The target is the bacterial large ribosomal subunit protein uL14.

Target sequence: MLQLRSIVDVADNSGAKKVGIFKVLGGSRKRYARIGDIVVASVKSAVPRNVKGVKKKDVVKAVVVRQRQPFRRKDGSYVRFDDNAVVLLEGTEPKGGRIFGPIPREIKEKGFNTIASLANELV

Starting nanobody, numbered sequentially along the chain: QWQLVESGGGLVQAGGSLRLSCTASGFTLSDYLMGWYRQTAGNEREWVAFIFVNGETYYADSVKGRFTISRDNAKNTVYLQMNSLKPEDTAVYYCAAFDVPLFRESWGQGTPVTVSS

Here is the predicted structure of the unmutated complex.
């Protein structure tokens, strides 16, 4: 789970490197973001002069694609990642064209099909 | 000083419609993330809708398809059109403005909405 105000990695080539999580979209009493949740965030660092024009302080929408805290699957297994990471969204689609690192299959199950198809490793 | 004033609340029968307004003063609301929240007694405020600077809108699942957030930049006003109202929509509705990079929030005082059976 990702806490509000935390700074997390961006797992795409959108130009943003790190974002600060401001709010979790959806349901009442959302205090944490987890895999598949959509967040409102601000860009905390970016690749200089990137082609998408992404810069610090930009307000972005993103989906959580990795979390360090383990989560349990239906088969009783647990999955965890080495980082907390998001993919930036533009509308309903990823802003970038490449996804870095592993993406859990729960992302596809939640309807993020383009993100799943761009991932090199779906775990 | 940033000020937000909500209006348009009231009593409405289930299935009815209501349009809430929120007029900003002291800042240009189209420069910021704007939102509607609601709160019932004894509970935390619940997110309802956002409108981003670029005009994209997002909704809580409980209101998707029934509520529409919009803005009129000339009037410095954001709206919540609420259709197909249900008793569960009964709450005090709050307008909010967010300076996301600075983690700053400004809230209106709220407008009560009651949906009767």
């Amino acid at each position: 789970m990702l806490q509000l105000r935390s700074i997390v990695d961006v797992a795409d080539n959108s130009g943003a490197k790190k974002v600060g999580i401001f709010k979790v979209l959806g349901g009442s009493r959302k205090r944490y973001a987890r895999i598949g949740d959509i967040v409102v965030a601000s860009v905390k660092s970016a690749v200089p002069r990137n082609v998408k024009g992404v810069k610090k302080k930009d307000v972005v929408k993103a989906v959580v694609v990795r979390q360090r805290q383990p989560f349990r699957r239906k088969d009783g297994s647990y999955v965890r990642f080495d980082d907390n990471a998001v993919v930036l969204l533009e509308g309903t689609e990823p802003k970038g064209g490449r996804i870095f690192g592993p993406i859990p299959r729960e992302i596809k199950e939640k309807g993020f099909n383009t993100i799943a198809s761009l991932a090199n490793e779906l775990v | 000083q940033w000020q937000l004033v909500e209006s348009g609340g009231g009593l409405v029968q289930a299935g009815g419609s209501l349009r809430l307004s929120c007029t900003a003063s002291g800042f240009t609301l189209s420069d910021y993330l704007m939102g509607w929240y609601r709160q019932t007694a004894g509970n935390e405020r619940e997110w309802v809708a956002f409108i981003f600077v670029n005009g994209e809108t997002y909704y809580a699942d409980s209101v998707k398809g029934r509520f529409t957030i919009s803005r009129d930049n000339a009037k410095n006003t954001v709206y919540l059109q609420m259709n197909s109202l249900k008793p569960e929509d009964t709450a005090v509705y709050y307008c909010a403005a967010f300076d996301v990079p600075l983690f700053r929030e400004s809230w209106g005082q709220g407008t009560p909405v009651t949906v009767s059976s």

Nothing here is measured: every structure and every outcome is a computed prediction.

## Mutant 1: V100M+P101D

Owing to V100M+P101D, the predicted complex weakens greatly. In the binder's CDR3 loop, Val100 nestles among target Phe22, Val40, Ser42 and Val59, while Pro101 rests against target Ser42 and Lys57. The mutant cannot be placed reliably, so its contacts are unknown. Methionine may be too long, or aspartate may unsettle the loop, and this pair cannot tell us which. We keep the starting design.

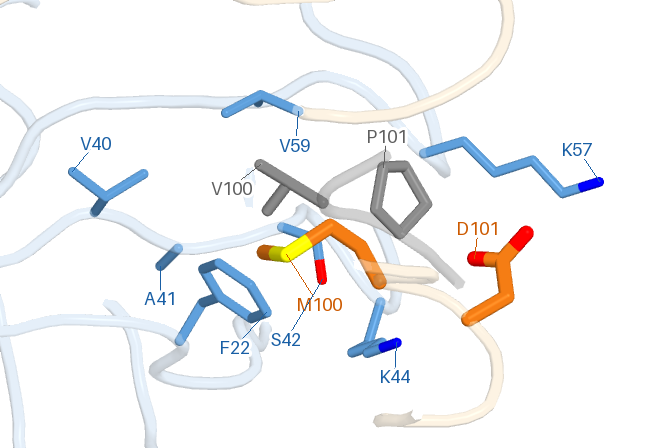
V100M+P101D, with old side chains in gray, new ones in orange, and target residues, including Phe22, Ser42 and Lys57, in blue. Dashes in these pictures mark polar contacts in a single prediction; the text counts only contacts that most of the models share.

## Mutant 2: E56S+E105I

The E56S+E105I change is predicted to hurt binding. Glu56 in CDR2 hydrogen-bonds to the backbone of target Gly91, and Glu105 in CDR3 forms a salt bridge with target Lys23. Serine has less reach and isoleucine has no charge, so either interaction could suffer, although the mutant's position is too uncertain to check.

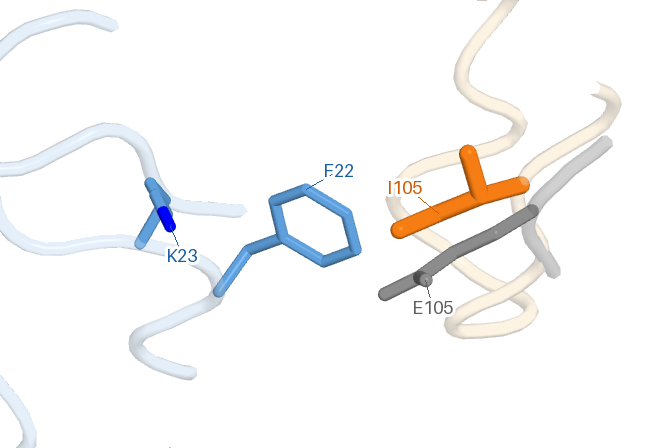
E105I beside target Phe22 and Lys23.

## Mutant 3: V100F

When V100F is modeled, the complex is strongly destabilized, and no dependable binding arrangement emerges. This time the substitution stands alone. Phenylalanine is hydrophobic like valine, so the likely trouble is fitting a ring among target Phe22, Val40 and Val59.

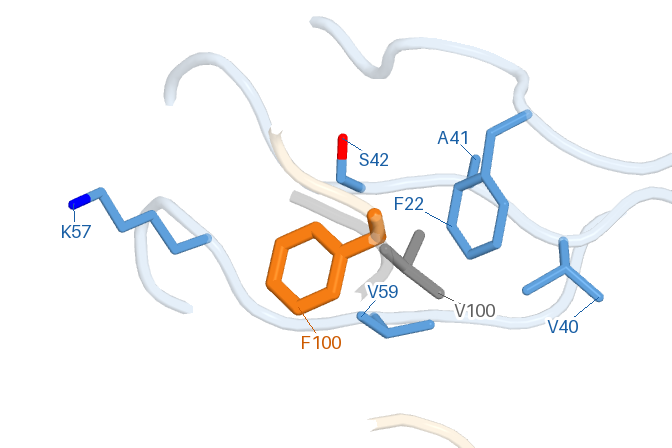
V100F among target Phe22, Val40, Ser42 and Val59.

## Mutant 4: Y58W

The Y58W mutant is predicted to bind about as well as the best design so far. Tyr58 in CDR2 lies against target Lys61, whereas tryptophan leans on target Leu25. The larger ring apparently just trades one contact for another, and we do not adopt it.

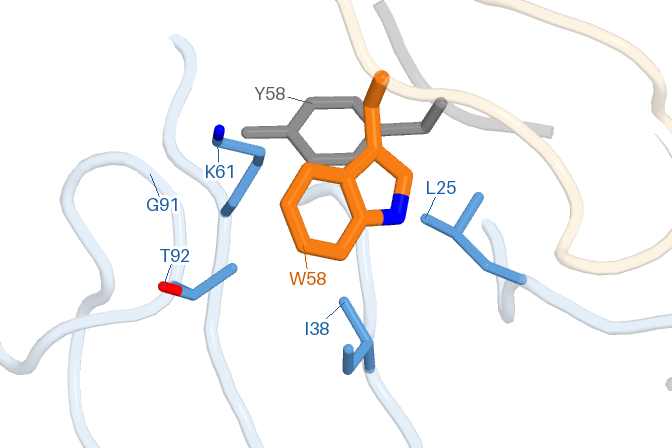
Y58W near target Leu25 and Lys61.

## Mutant 5: F50T+F103V

It seems from the prediction that F50T+F103V binds far less strongly than the best design so far. Phe50 in CDR2 covers target Leu25 and Val40, and Phe103 in CDR3 meets target Arg5, Ile21 and Phe22. With both rings gone, the binder finds no convincing placement. Lost nonpolar surface is a plausible cause, but we cannot divide the blame.

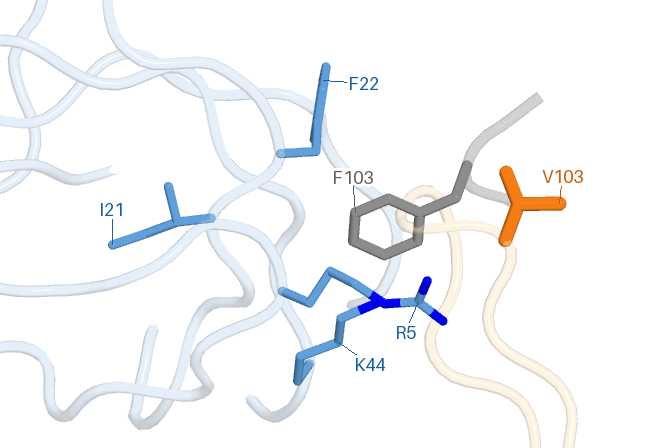
F103V near target Arg5, Ile21 and Phe22.

## Mutant 6: V100Y

Under V100Y, interaction with the target is expected to be heavily disfavoured. Valine's fit against target Phe22, Val40, Ser42 and Val59 gives way to an unresolved interface. Tyrosine fares like phenylalanine, reinforcing the inference that an aromatic ring is too bulky here.

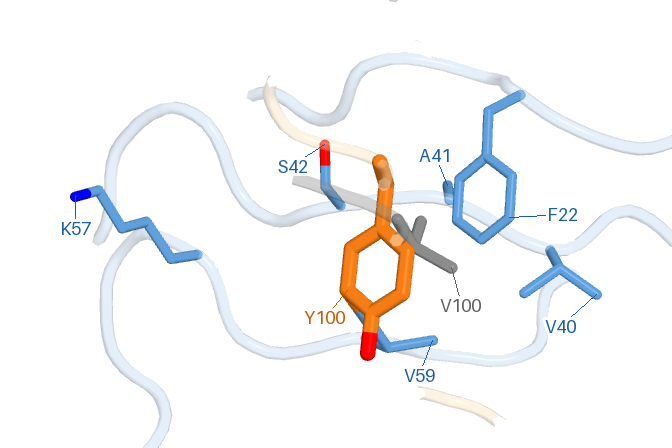
V100Y among target Phe22, Val40, Ser42 and Val59.

## Mutant 7: N54S+F98H

Owing to N54S+F98H, the modeled complex strengthens. Position 54 in CDR2 makes no lasting target contact before or after. In CDR3, Phe98 touches target Phe22 and Lys23, while the smaller, more polar histidine keeps only Phe22.

The surroundings shift too. Binder Glu46 and Glu56 gain salt bridges to target Arg29 and Lys61, respectively, and binder Trp47 reaches target Lys23. Binder Glu105 loses its bridge to that lysine, and Val100 loses contact with target Val40. Histidine may let the interface settle differently, but neither substitution is tested alone. Both carry forward into the best design so far.

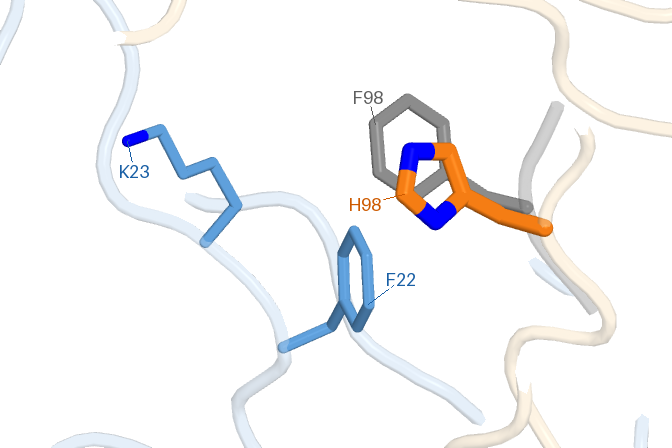
F98H beside target Phe22 and Lys23.

## Mutant 8: V100P+F103M

The V100P+F103M change hurts predicted binding. Pro100 keeps valine's contacts with target Phe22 and Val59, and Met103 keeps phenylalanine's with target Arg5 and Phe22. The losses lie elsewhere: binder Phe52 leaves target Lys61, and the backbone hydrogen bond from binder Pro101 to target Lys44 disappears. Consecutive prolines may distort the loop, though methionine could also contribute.

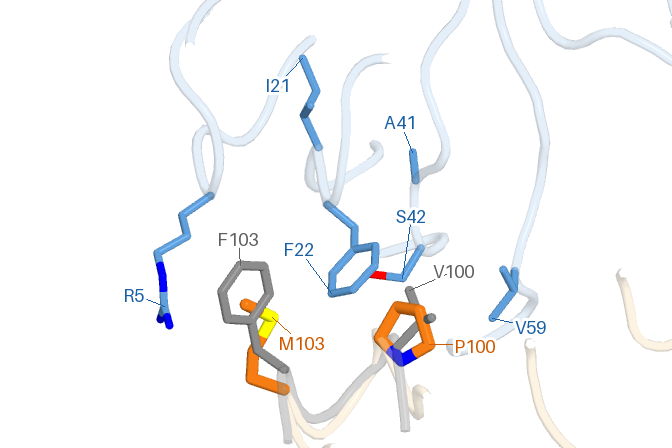
V100P+F103M with target Arg5, Phe22 and Val59.

## Mutant 9: F50E+V100N

When F50E+V100N is modeled, the complex is severely destabilized. Binder Phe50 normally sits against target Lys23 and Leu25, and Val100 against target Phe22 and Val59. No trustworthy structure shows the replacements bound, but burying charged or polar groups on this largely nonpolar surface would probably cost them their hydration for little return.

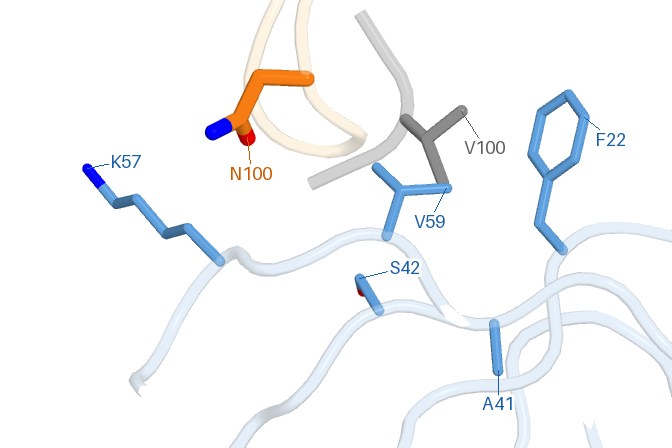
V100N, laid onto the earlier design's pose, near target Phe22, Ser42 and Val59.

## Mutant 10: V53N

The V53N mutant is expected to bind about as well as the best design so far. Val53 in CDR2 has no consistent partner, and asparagine only grazes target Val59. Binder Glu56 gains a hydrogen bond to the backbone of target Gly91, while binder Glu46, Phe52 and Pro101 lose contacts with target Arg29, Lys61 and Val59, respectively. These shifts appear to balance, and Val53 stays.

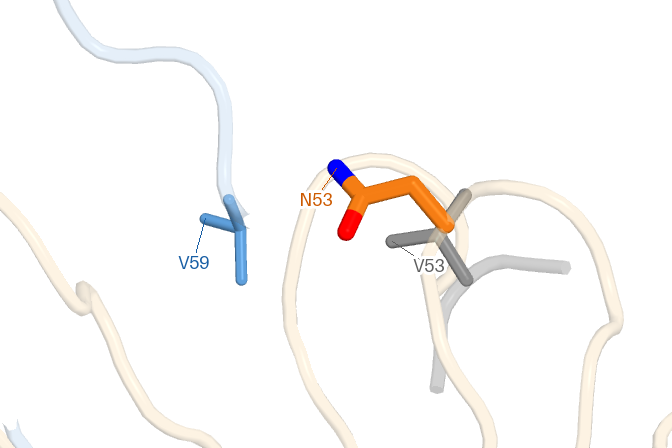
V53N near target Val59.

## Mutant 11: Y58L

It seems that Y58L binds more strongly, as modeled, than the best design so far. Leucine preserves tyrosine's contacts with target Leu25 and Lys61, and binder Glu56 gains the hydrogen bond to target Gly91. Meanwhile, binder Glu46 parts from target Ser28 and Arg29, and binder Phe52 from Lys61. A compact aliphatic side chain may suit Leu25 and the lysine's hydrocarbon stem better than tyrosine or tryptophan does. We carry Leu58 forward.

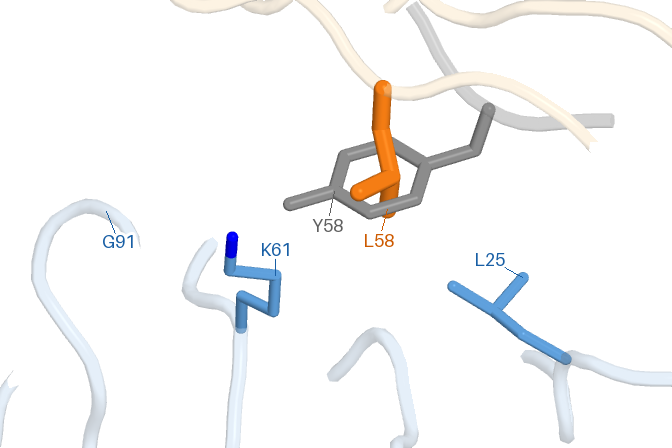
Y58L with target Leu25, Lys61 and Gly91.

## Mutant 12: H98L+V100M

Under H98L+V100M, the predicted interaction is strongly disfavoured. Both original residues touch target Phe22, with Val100 also meeting target Ser42 and Val59, and the mutant has no well-defined bound position. V100M is shared with the first mutant, which makes it a suspect, but again it has a companion.

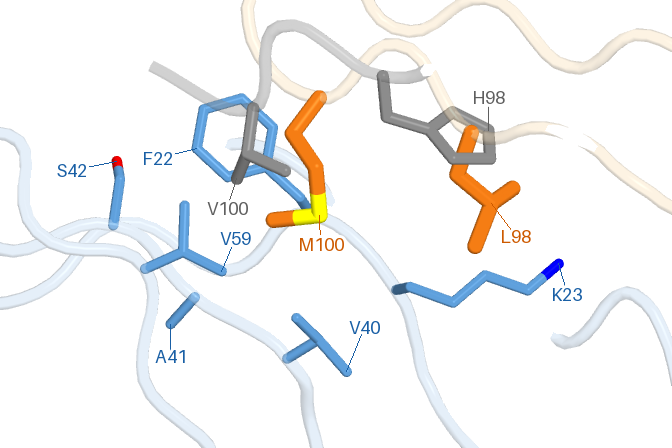
H98L+V100M near target Phe22, Lys23, Ser42 and Val59.

## Mutant 13: E56N+H98Y

Owing to E56N+H98Y, the computed complex weakens sharply and its geometry becomes uncertain. Binder Glu56 pairs with target Lys61 and hydrogen-bonds to target Gly91, and neutral asparagine cannot supply that salt bridge. Tyrosine may also crowd target Phe22, where binder His98 sits. Either effect could explain the decline.

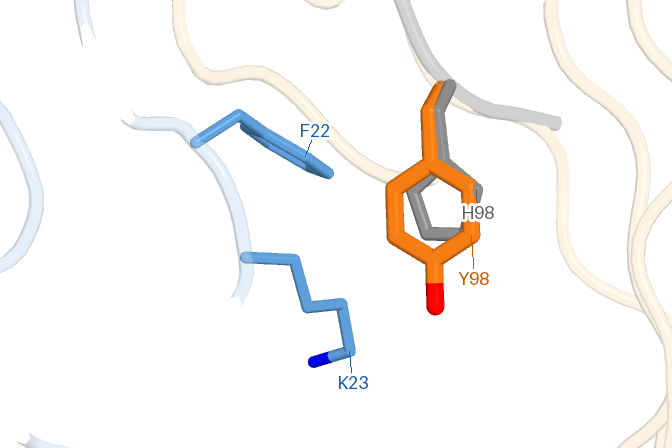
H98Y beside target Phe22 and Lys23.

## Mutant 14: L33I+L58D

The L33I+L58D change is predicted to hurt binding badly. Leu33 in CDR1 only brushes target Phe22 and Val40, whereas Leu58 presses against target Leu25 and Lys61. Aspartate might look like a partner for that lysine, but its charge may sit poorly beside Leu25. Without a reliable structure, we cannot exclude an effect of Ile33.

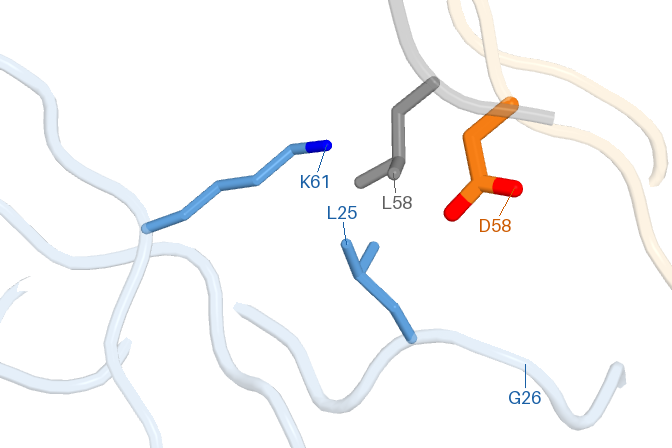
L58D near target Leu25, Gly26 and Lys61.

## Mutant 15: V100I

When V100I is modeled, the complex is greatly destabilized, with no credible docking arrangement. Isoleucine shares valine's branching and hydrophobicity and adds only a methylene group. The space bounded by target Phe22, Ser42 and Val59 therefore appears to have a strict size limit.

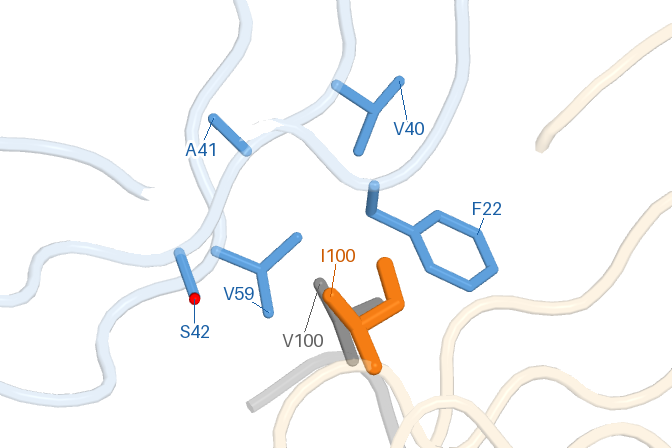
V100I among target Phe22, Ser42 and Val59.

## Mutant 16: L33F+H98E

The L33F+H98E mutant is expected to bind much less avidly than the best design so far. Phenylalanine adds bulk where binder Leu33 skims target Phe22 and Val40, and glutamate puts a charge where the His98 ring meets Phe22. Both could be disruptive, but the new contacts cannot be determined.

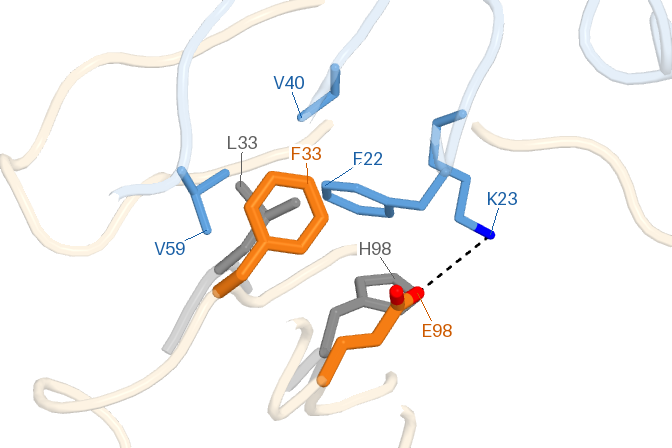
L33F+H98E with target Phe22, Lys23, Val40 and Val59.

## Mutant 17: F50Y+E105D

It seems from the modeling that F50Y+E105D binds about as strongly as the best design so far. Tyr50 retains phenylalanine's contacts with target Lys23 and Val40 but drops Leu25. Binder Glu105 by now makes only glancing contact with target Phe22, as does aspartate. Preserving the ring and the charge may explain the tolerance, and we adopt neither substitution.

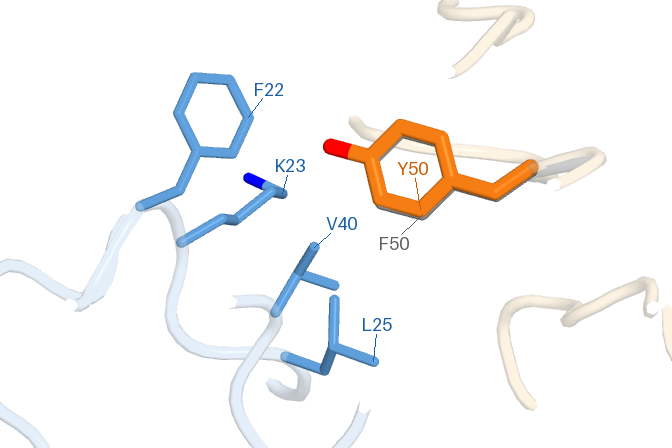
F50Y near target Lys23, Leu25 and Val40.

## Mutant 18: L58T+P101D

Under L58T+P101D, interaction with the target is predicted to be favoured. Asp101 keeps proline's contacts with target Ser42 and Lys57 and its backbone hydrogen bond to target Lys44. It adds a hydrogen bond to Ser42 and a salt bridge to Lys44, while binder Val100 gains contact with target Ala41. Thr58 touches target Leu25 and Lys61 more lightly than leucine does.

The new polar interactions are an attractive explanation, although the pair does not isolate them. Both substitutions enter the best design so far. Notice that P101D also appears in the first mutant: a poor result for a pair need not condemn both members.

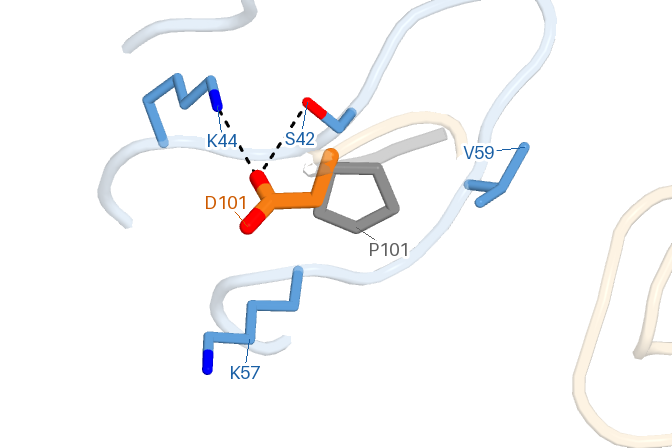
P101D with target Ser42, Lys44 and Lys57.

## Mutant 19: V100M

Owing to V100M, the predicted complex weakens drastically. Valine fits against target Phe22, Ala41, Ser42 and Val59, whereas the methionine mutant has no secure placement. Tested alone, methionine behaves like the other larger residues here, suggesting that it could account for the declines in mutants 1 and 12. Val100 stays.

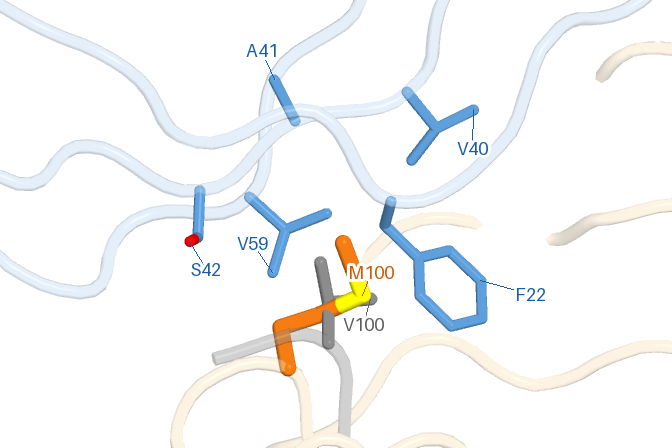
V100M among target Phe22, Ala41, Ser42 and Val59.

## The resulting design and its lessons

The best design overall is mutant 18, which carries N54S+Y58T+F98H+P101D relative to the start. It is predicted to bind far better than the starting nanobody, with moderate confidence in the modeled interface.

Final sequence: QWQLVESGGGLVQAGGSLRLSCTASGFTLSDYLMGWYRQTAGNEREWVAFIFVSGETTYADSVKGRFTISRDNAKNTVYLQMNSLKPEDTAVYYCAAHDVDLFRESWGQGTPVTVSS

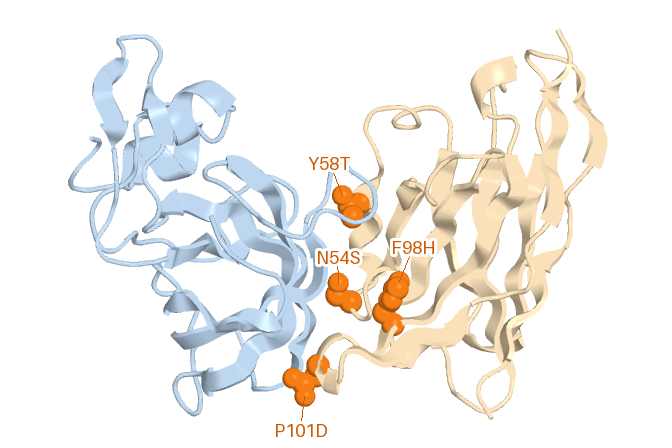
The final complex, with the target in pale blue, the binder in pale orange and side chains that differ from the start as orange spheres.

The predictions favor a binder that covers the nonpolar surface around target Phe22, Leu25, Val40 and Val59. Aromatic residues at binder positions 47, 50, 52 and 103 provide much of this cover, with tyrosine apparently tolerated at 50. The clearest preference is for valine at 100, set against the target's strands. Histidine at 98, beside target Phe22, is also favored, though the evidence comes from a paired change.

Around this core, the predictions favor acidic side chains within reach of target lysines: binder Glu56 for Lys61 and the Gly91 backbone, and binder Asp101 for Lys44 and Ser42. Binder position 58 needs no ring, since leucine improves on tyrosine and threonine serves alongside Asp101.

Above all, they argue against enlarging binder position 100, even to isoleucine. Less decisively, because the substitutions come in pairs, they discourage removing the rings at 50 and 103, neutralizing Glu56, or placing acids at 50, 58 or 98, next to the target's nonpolar residues.